# A minibinder against FMN-dependent NADH:quinone oxidoreductase

The target is a bacterial FMN-dependent NADH:quinone oxidoreductase. Its site combines a helical surface with strands and loops, mixing hydrophobic and charged side chains.

Target sequence: MKRLLYIISSPRKEKSKSGAIAHEFLQSYKLSNPDTVIDKLNLWDLSIPTFDGDKAAAKMTFFGEGTLHEELKSSWDKVVEVTERFSSADEYLITVPMWNGGIPWILKHYIDTISQPGLTFGFGAEGYFPLLKDKKACVIYTSGVYGAGVPIELGLDFQSTYLNWWLELVGITEVHSVKFLGNLVNPDADKEFSNALKSAHGIAKEFFAE

Starting 71-residue minibinder: SEEEELKEIEEEAREIADEKFMNGYEVLAKRKGVSVDSPEMREFEEENKKIFQKKSFEFFVFLARYRRAQR

The predicted pose of the binder on its target:
Amino acid sequence: MKRLLYIISSPRKEKSKSGAIAHEFLQSYKLSNPDTVIDKLNLWDLSIPTFDGDKAAAKMTFFGEGTLHEELKSSWDKVVEVTERFSSADEYLITVPMWNGGIPWILKHYIDTISQPGLTFGFGAEGYFPLLKDKKACVIYTSGVYGAGVPIELGLDFQSTYLNWWLELVGITEVHSVKFLGNLVNPDADKEFSNALKSAHGIAKEFFAE
Amino acid sequence: SEEEELKEIEEEAREIADEKFMNGYEVLAKRKGVSVDSPEMREFEEENKKIFQKKSFEFFVFLARYRRAQR
């Protein structure tokens, strides 16, 4: 059965603009995918272990350094569980607000948890190669100040450049974006929001129908 | 027996490693715009498959044990 993983990295809940855009995507998506399981993952509700020195040492054991201590096994069971929840999904919907030019720390923590050699990417002779196939994603990018035409002094985009690169790294190559940028400073914010809703609807209908 | 179970786990680990490598192989072929049967992809397999499997073997054993425990 097809599964869509809906990843929420925004801490705002019911009244967020990114949540409204995601809802529009999902309403359109469900019409074309009535039997798809939608797995909702609010990262602010997810409990994942802090990645401390002992867990880093255990990771290096898997890749040829040191000896795995038995007491670390249960921590790594959780890492595998979280990672397989991600890698087993067929499609993704991700909300990503811009925080300090980049992605929220909670999303980076999640990415660091699921970026596991052997699960999401592999080591080769000259670097990394992807391990996920037949995946597609829709990413909802929002920002308060950064937007089209903003001078470099007011910000650079390390949000979409990073996340799009990471999705490609793990093998998620069909990525569609909905953008609602500059929403605190743009005099046309209401119009841009309406356009984002239409874009989310259209993307779900046109590229995620099955 | 414990010895027989370990052999089964290690075989499952190798199967997981093969599956994971082939997923990446297909993705890279598509990214490069070439056939999975192309000389370019055969060269990639020759250079990378054993390295990938060897470097990650202990993790695939761990993963095999994890999956068996979920059954």
């Amino acid at each position: 059965m097809k599964r869509l993983l809906y990843i929420i990295s925004s801490p705002r809940k019911e009244k967020s603009k990114s949540g409204a855009i995601a809802h529009e995507f999902l309403q359109s998506y469900k019409l074309s995918n009535p039997d798809t399981v939608i797995d909702k993952l609010n990262l602010w509700d997810l409990s994942i272990p802090t990645f401390d020195g002992d867990k880093a040492a255990a990771k290096m054991t898997f890749f040829g350094e040191g000896t795995l201590h038995e007491e670390l096994k249960s921590s790594w069971d959780k890492v595998v569980e979280v990672t397989e929840r991600f890698s087993s999904a067929d499609e993704y919907l991700i909300t990503v607000p811009m925080w300090n030019g980049g992605i929220p720390w909670i999303l980076k923590h999640y990415i660091d948890t699921i970026s596991q050699p052997g699960l999401t990417f592999g080591f080769g002779a000259e670097g990394y190669f992807p391990l996920l196939k037949d995946k597609k994603a829709c990413v909802i990018y929002t920002s308060g100040v950064y937007g089209a035409g903003v001078p470099i002094e007011l910000g650079l985009d390390f949000q979409s450049t990073y996340l799009n690169w990471w999705l490609e790294l793990v093998g998620i190559t069909e990525v569609h974006s909905v953008k609602f940028l500059g929403n605190l400073v743009n005099p046309d914010a209401d119009k841009e929001f309406s356009n984002a809703l239409k874009s989310a609807h259209g993307i779900a209908k046109e590229f995620f129908a099955e | 027996s414990e010895e027989e179970e370990l052999k089964e786990i290690e075989e499952e680990a190798r199967e997981i490693a093969d599956e994971k490598f082939m997923n990446g192989y297909e993705v890279l072929a598509k990214r490069k715009g070439v056939s999975v049967d192309s000389p370019e992809m055969r060269e990639f397999e020759e250079e990378n498959k054993k390295i990938f499997q060897k470097k990650s073997f202990e993790f695939f054993v761990f993963l095999a044990r994890y999956r068996r425990a979920q059954r």

All structures and binding outcomes here are predictions, with no affinity measurements behind them. Each step modifies the template, meaning the best design so far, and is compared with it.

## Helix 2 and the target loop around Ala125

Q: Label the E47Y variant as a predicted gain, loss, or neutral change in binding.

A: A large predicted loss, so the template stays. Binder Glu47, on helix 2, only grazes target Ala125, and the tyrosine variant cannot be placed reliably on the target. That faint original contact does not explain the drop.

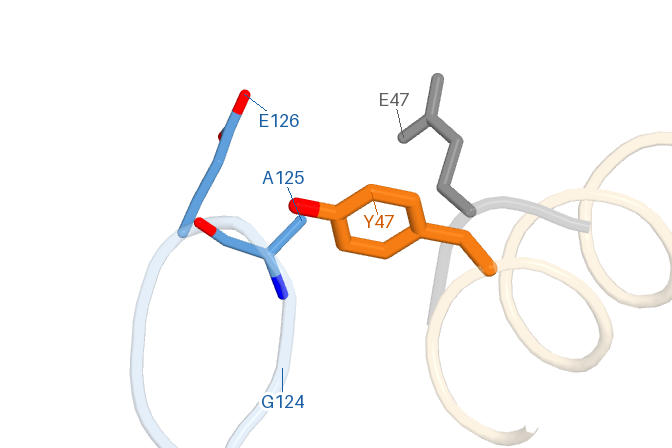
E47Y is overlaid on the template's pose near target Gly124, Ala125 and Glu126, with the old side chain gray, the new one orange and target residues blue. Dashes in these pictures mark polar contacts in a single prediction; some don't hold up in repeat predictions, and the text doesn't count them.

Q: Is I51N/K55M expected to leave the target bound more firmly than the template does?

A: No, less firmly by prediction, and the pair is dropped. Binder Ile51 rests against target Ala125, while binder Lys55 brushes target Phe62, Phe63 and Phe123. The variant's placement is uncertain, and neither substitution can be blamed alone.

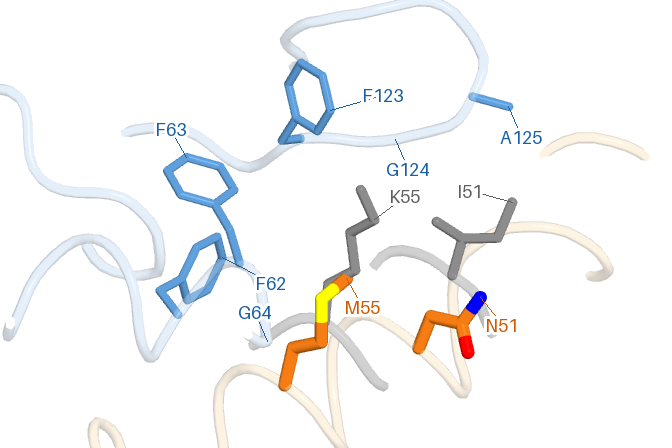
I51N/K55M is shown with target Phe62, Phe63, Phe123 and Ala125.

Q: For predicted binding, is the E47K variant an upgrade or a downgrade?

A: An upgrade, and it becomes the template. Where binder Glu47 skims target Ala125, Lys47 forms a salt bridge with target Glu126. Reversing the charge plausibly suits this acidic spot. Elsewhere, binder Lys20 gains a hydrogen bond to the backbone of target Leu119.

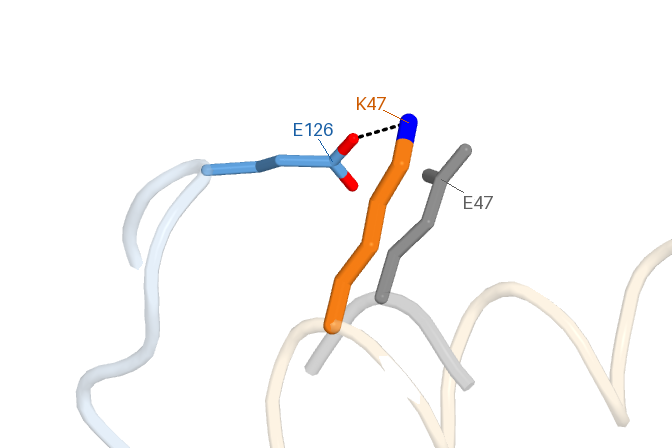
E47K is shown beside target Glu126.

## The hydrophobic center and its borders

Q: True or false: compared with the template, G24A/F62K changes predicted binding very little.

A: True, so the template stays. On helix 1, binder Ala24 settles against target Phe129, which glycine hardly reaches. On helix 2, binder Lys62 keeps the ring's contacts with target Trp76 and Val80 but loses Phe62, Leu68, Lys73 and Asp77. The two effects may cancel, or both may be small.

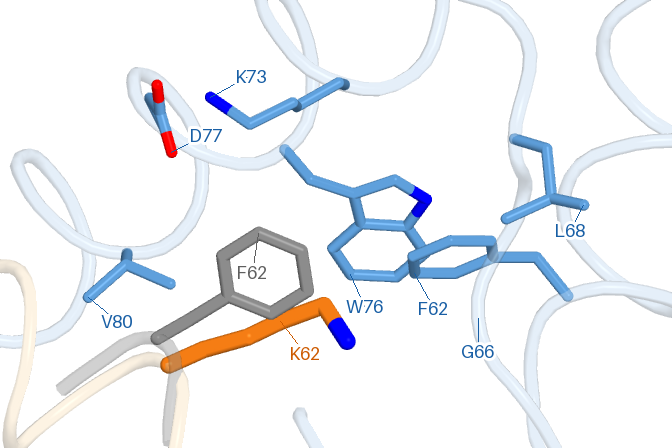
F62K is shown among target Phe62, Leu68, Lys73, Trp76, Asp77 and Val80.

Q: Is F52A/F59I a gain, a loss, or neutral for modelled binding?

A: A large loss, and it is set aside. On helix 2, binder Phe52 lies against target Gly118, Gly122, Phe129 and Leu131, and binder Phe59 against target Phe62, Trp76, Gln116, Pro117 and Leu119. The variant has no dependable bound model. Losing both rings probably removes much hydrophobic packing, though each one's share is unknown.

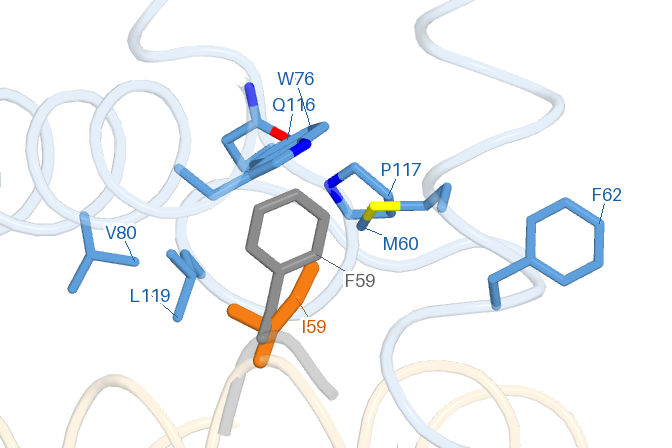
F59I is shown with target Phe62, Trp76, Gln116, Pro117 and Leu119.

Q: Would you expect N23D to hold the target more firmly than the template does?

A: No, about as firmly by prediction, and the template is unchanged. Binder Asp23, on helix 1, keeps asparagine's contact with target Lys133 and adds a salt bridge to it. Losses elsewhere, including binder Lys20's hydrogen bond, may offset this.

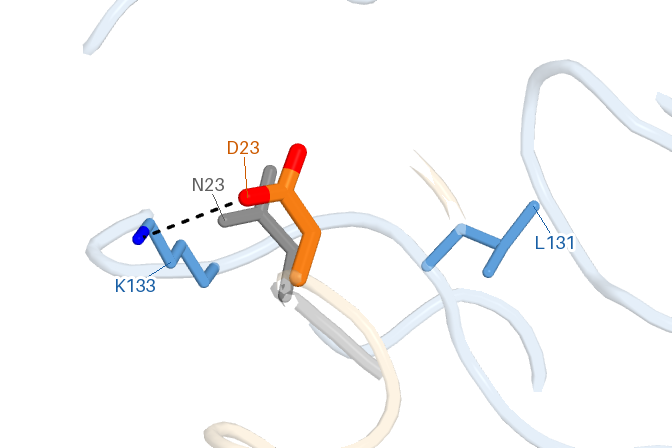
N23D is shown near target Leu131 and Lys133.

Q: For computed binding, is K55I an upgrade or a downgrade?

A: A steep downgrade, so lysine stays. In this template, binder Lys55 touches target Phe123 and hydrogen-bonds to the backbone of target Phe63. Isoleucine contacts both residues, but its side chain cannot donate that bond, which suggests that lysine's long reach and polar tip matter here.

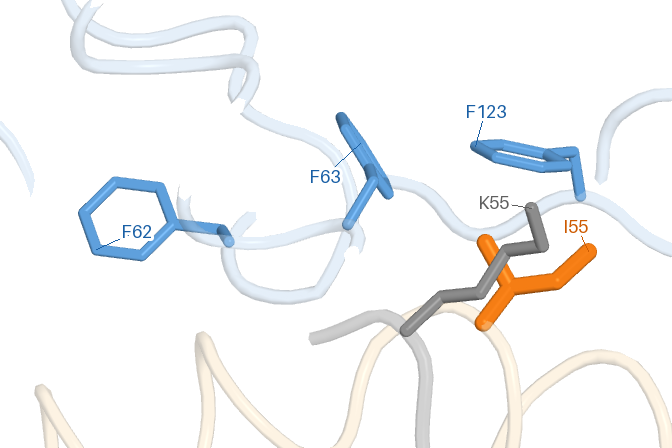
K55I is shown with target Phe62, Phe63 and Phe123.

## The target stretch from Gln116 to Glu126

Q: True or false: K47H makes little difference to predicted binding.

A: False; predicted binding deteriorates, and Lys47 is retained. The salt bridge to target Glu126 disappears, leaving binder His47 just brushing target Ala125. Histidine is shorter and mostly uncharged, so it is probably a poorer partner for glutamate.

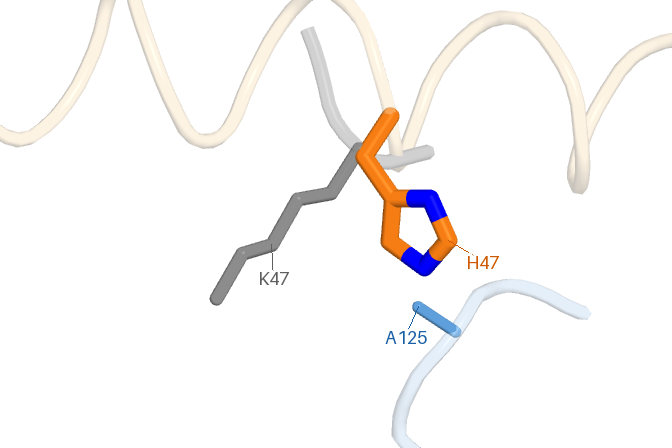
K47H is shown near target Ala125, with the old binder overlaid on the new pose.

Q: Label F59M as a gain, loss, or neutral change in predicted binding.

A: A large gain, carried forward in the template. Binder Met59 keeps the ring's contacts with target Gln116 and Leu119 but gives up Phe62, Trp76 and Pro117. The contacts alone do not explain the improvement; a flexible, unbranched side chain may fit with less strain.

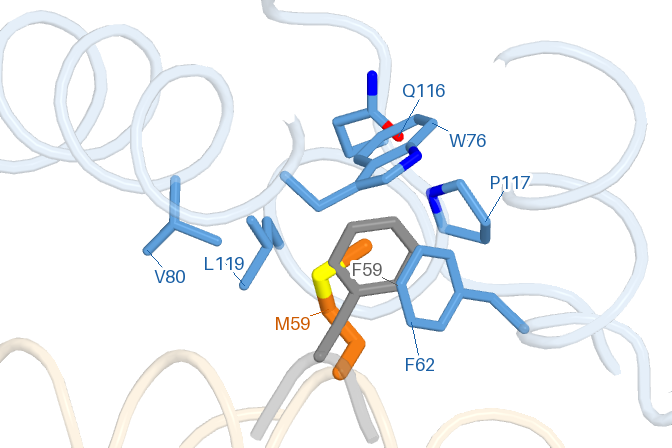
F59M is shown among target Phe62, Trp76, Gln116, Pro117 and Leu119.

Q: Does K20M leave the target more firmly bound in the model than the template does?

A: No, less firmly by prediction, so lysine remains. Binder Lys20, on helix 1, hydrogen-bonds to the backbone of target Leu119, whereas methionine merely skims target Gly118, Leu119 and Leu131. Trading a polar contact for so little packing may account for the decline.

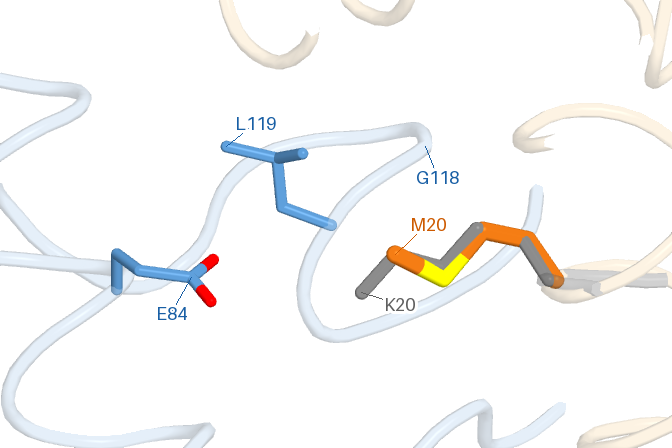
K20M is shown with target Glu84, Gly118 and Leu119.

Q: Is F60L an upgrade or a downgrade for expected binding?

A: Neither; it is a sideways move, and the template stands. Binder Phe60, on helix 2, rests on target Gly118, while leucine only grazes target Gly118 and Leu119. The ring's closer contact appears to add little.

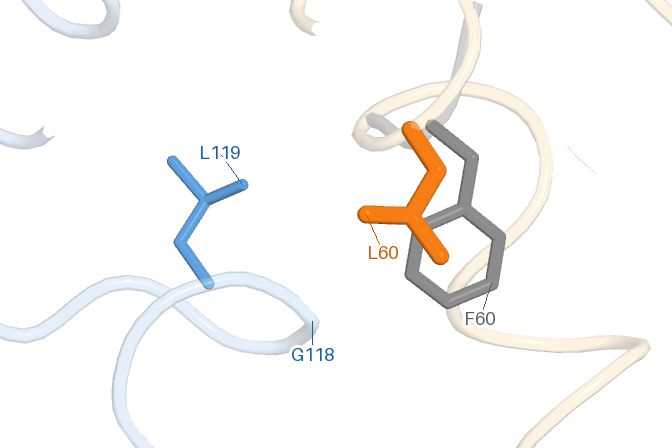
F60L is shown beside target Gly118 and Leu119.

## The target surface around Pro130 and Glu168

Q: True or false: compared with the template, R31P/F44P changes modelled binding very little.

A: False; modelled binding deteriorates sharply, and both are discarded. Binder Arg31, on helix 1, touches target Pro130 and hydrogen-bonds to the backbone of target Glu168. Binder Phe44, on helix 2, meets target Phe129. No reliable bound arrangement emerges for the variant. Proline could disrupt either helix, and this step does not separate the two effects.

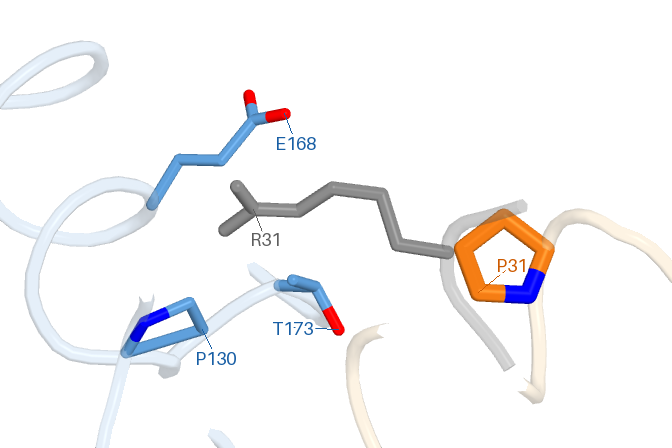
R31P is shown with target Pro130, Glu168 and Thr173.

Q: Classify N23D/R31M as a predicted gain, loss, or neutral change in binding.

A: A gain, and both substitutions enter the template. Binder Asp23 adds a salt bridge to target Lys133. Binder Met31 trades arginine's hydrogen bond for broader packing across target Pro130, Glu168 and Thr173. N23D alone is neutral on an earlier template, which points toward Met31 or the combination. Binder Lys20's hydrogen bond also disappears, so that bond seems dispensable here.

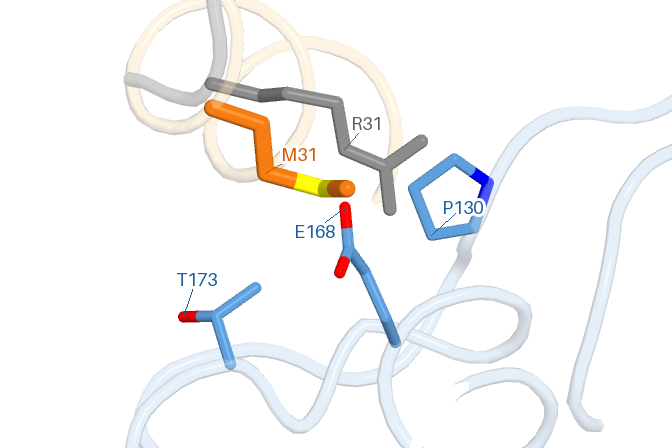
R31M is shown among target Pro130, Glu168 and Thr173.

## Helix 2 against target Trp76 and Ala125

Q: Is the target predicted to be held more firmly with F62M than with the template?

A: No, less firmly by prediction, so phenylalanine stays. Binder Phe62 lies against target Leu68, Lys73 and Trp76. Methionine keeps two of these, exchanging target Lys73 for target Phe62. A broad, flat ring may cover this surface better than a thin chain.

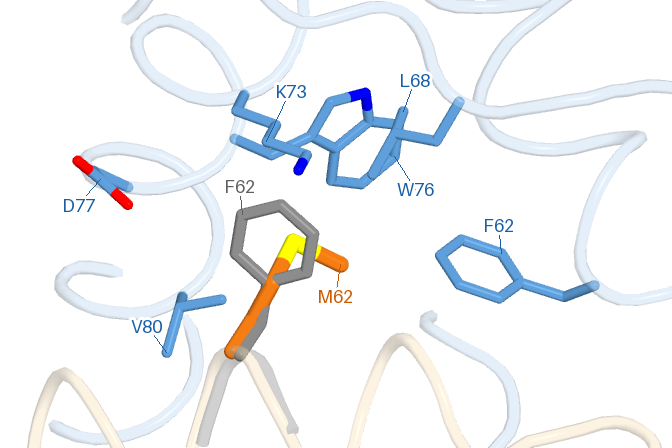
F62M is shown with target Phe62, Leu68, Lys73 and Trp76.

Q: For predicted binding, is the I51W variant an upgrade or a downgrade?

A: Neither; this sideways move is not kept. Binder Trp51 meets target Gly124 and Ala125 just as isoleucine does, so its extra bulk finds no new partner.

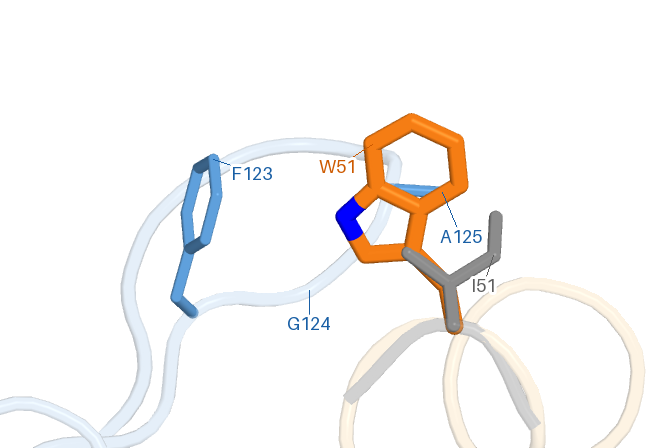
I51W is shown near target Phe123, Gly124 and Ala125.

## The whole interface

The best design carries N23D/R31M/E47K/F59M. It is predicted to bind far better than the start, and its interface is modelled with confidence.

Final sequence: SEEEELKEIEEEAREIADEKFMDGYEVLAKMKGVSVDSPEMREFEEKNKKIFQKKSFEMFVFLARYRRAQR

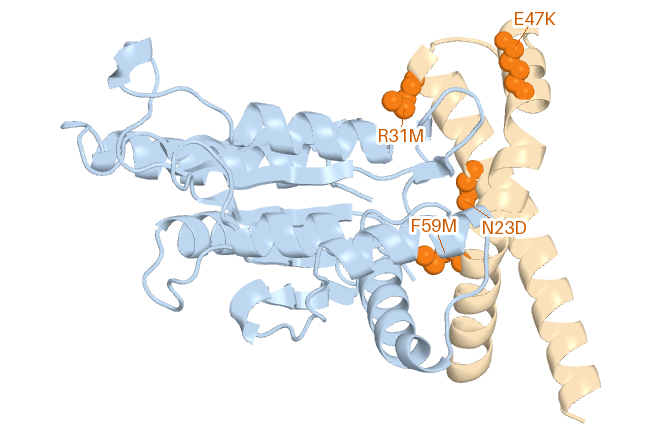
The final complex shows the target in pale blue and the binder in pale orange, with side chains that differ from the start as orange spheres.

The predictions favor a hydrophobic center bordered by complementary charges. On binder helix 1, they favor Met31 against target Pro130, Glu168 and Thr173, together with acidic Asp23 beside target Lys133. Binder Glu26 pairs with that same lysine, and binder Phe21, Phe44 and Phe52 gather around target Phe129, although none of these four is varied alone.

On binder helix 2, they favor positive Lys47 opposite target Glu126, flexible Met59 by target Gln116 and Leu119, and aromatic Phe62 against target Trp76. Binder position 51 tolerates tryptophan, and position 60 tolerates leucine. The predictions argue against tyrosine or histidine at binder position 47, the hydrophobic replacements tried for binder Lys20 and Lys55, shrinking binder Phe52 and Phe59 together, and placing prolines in both helices.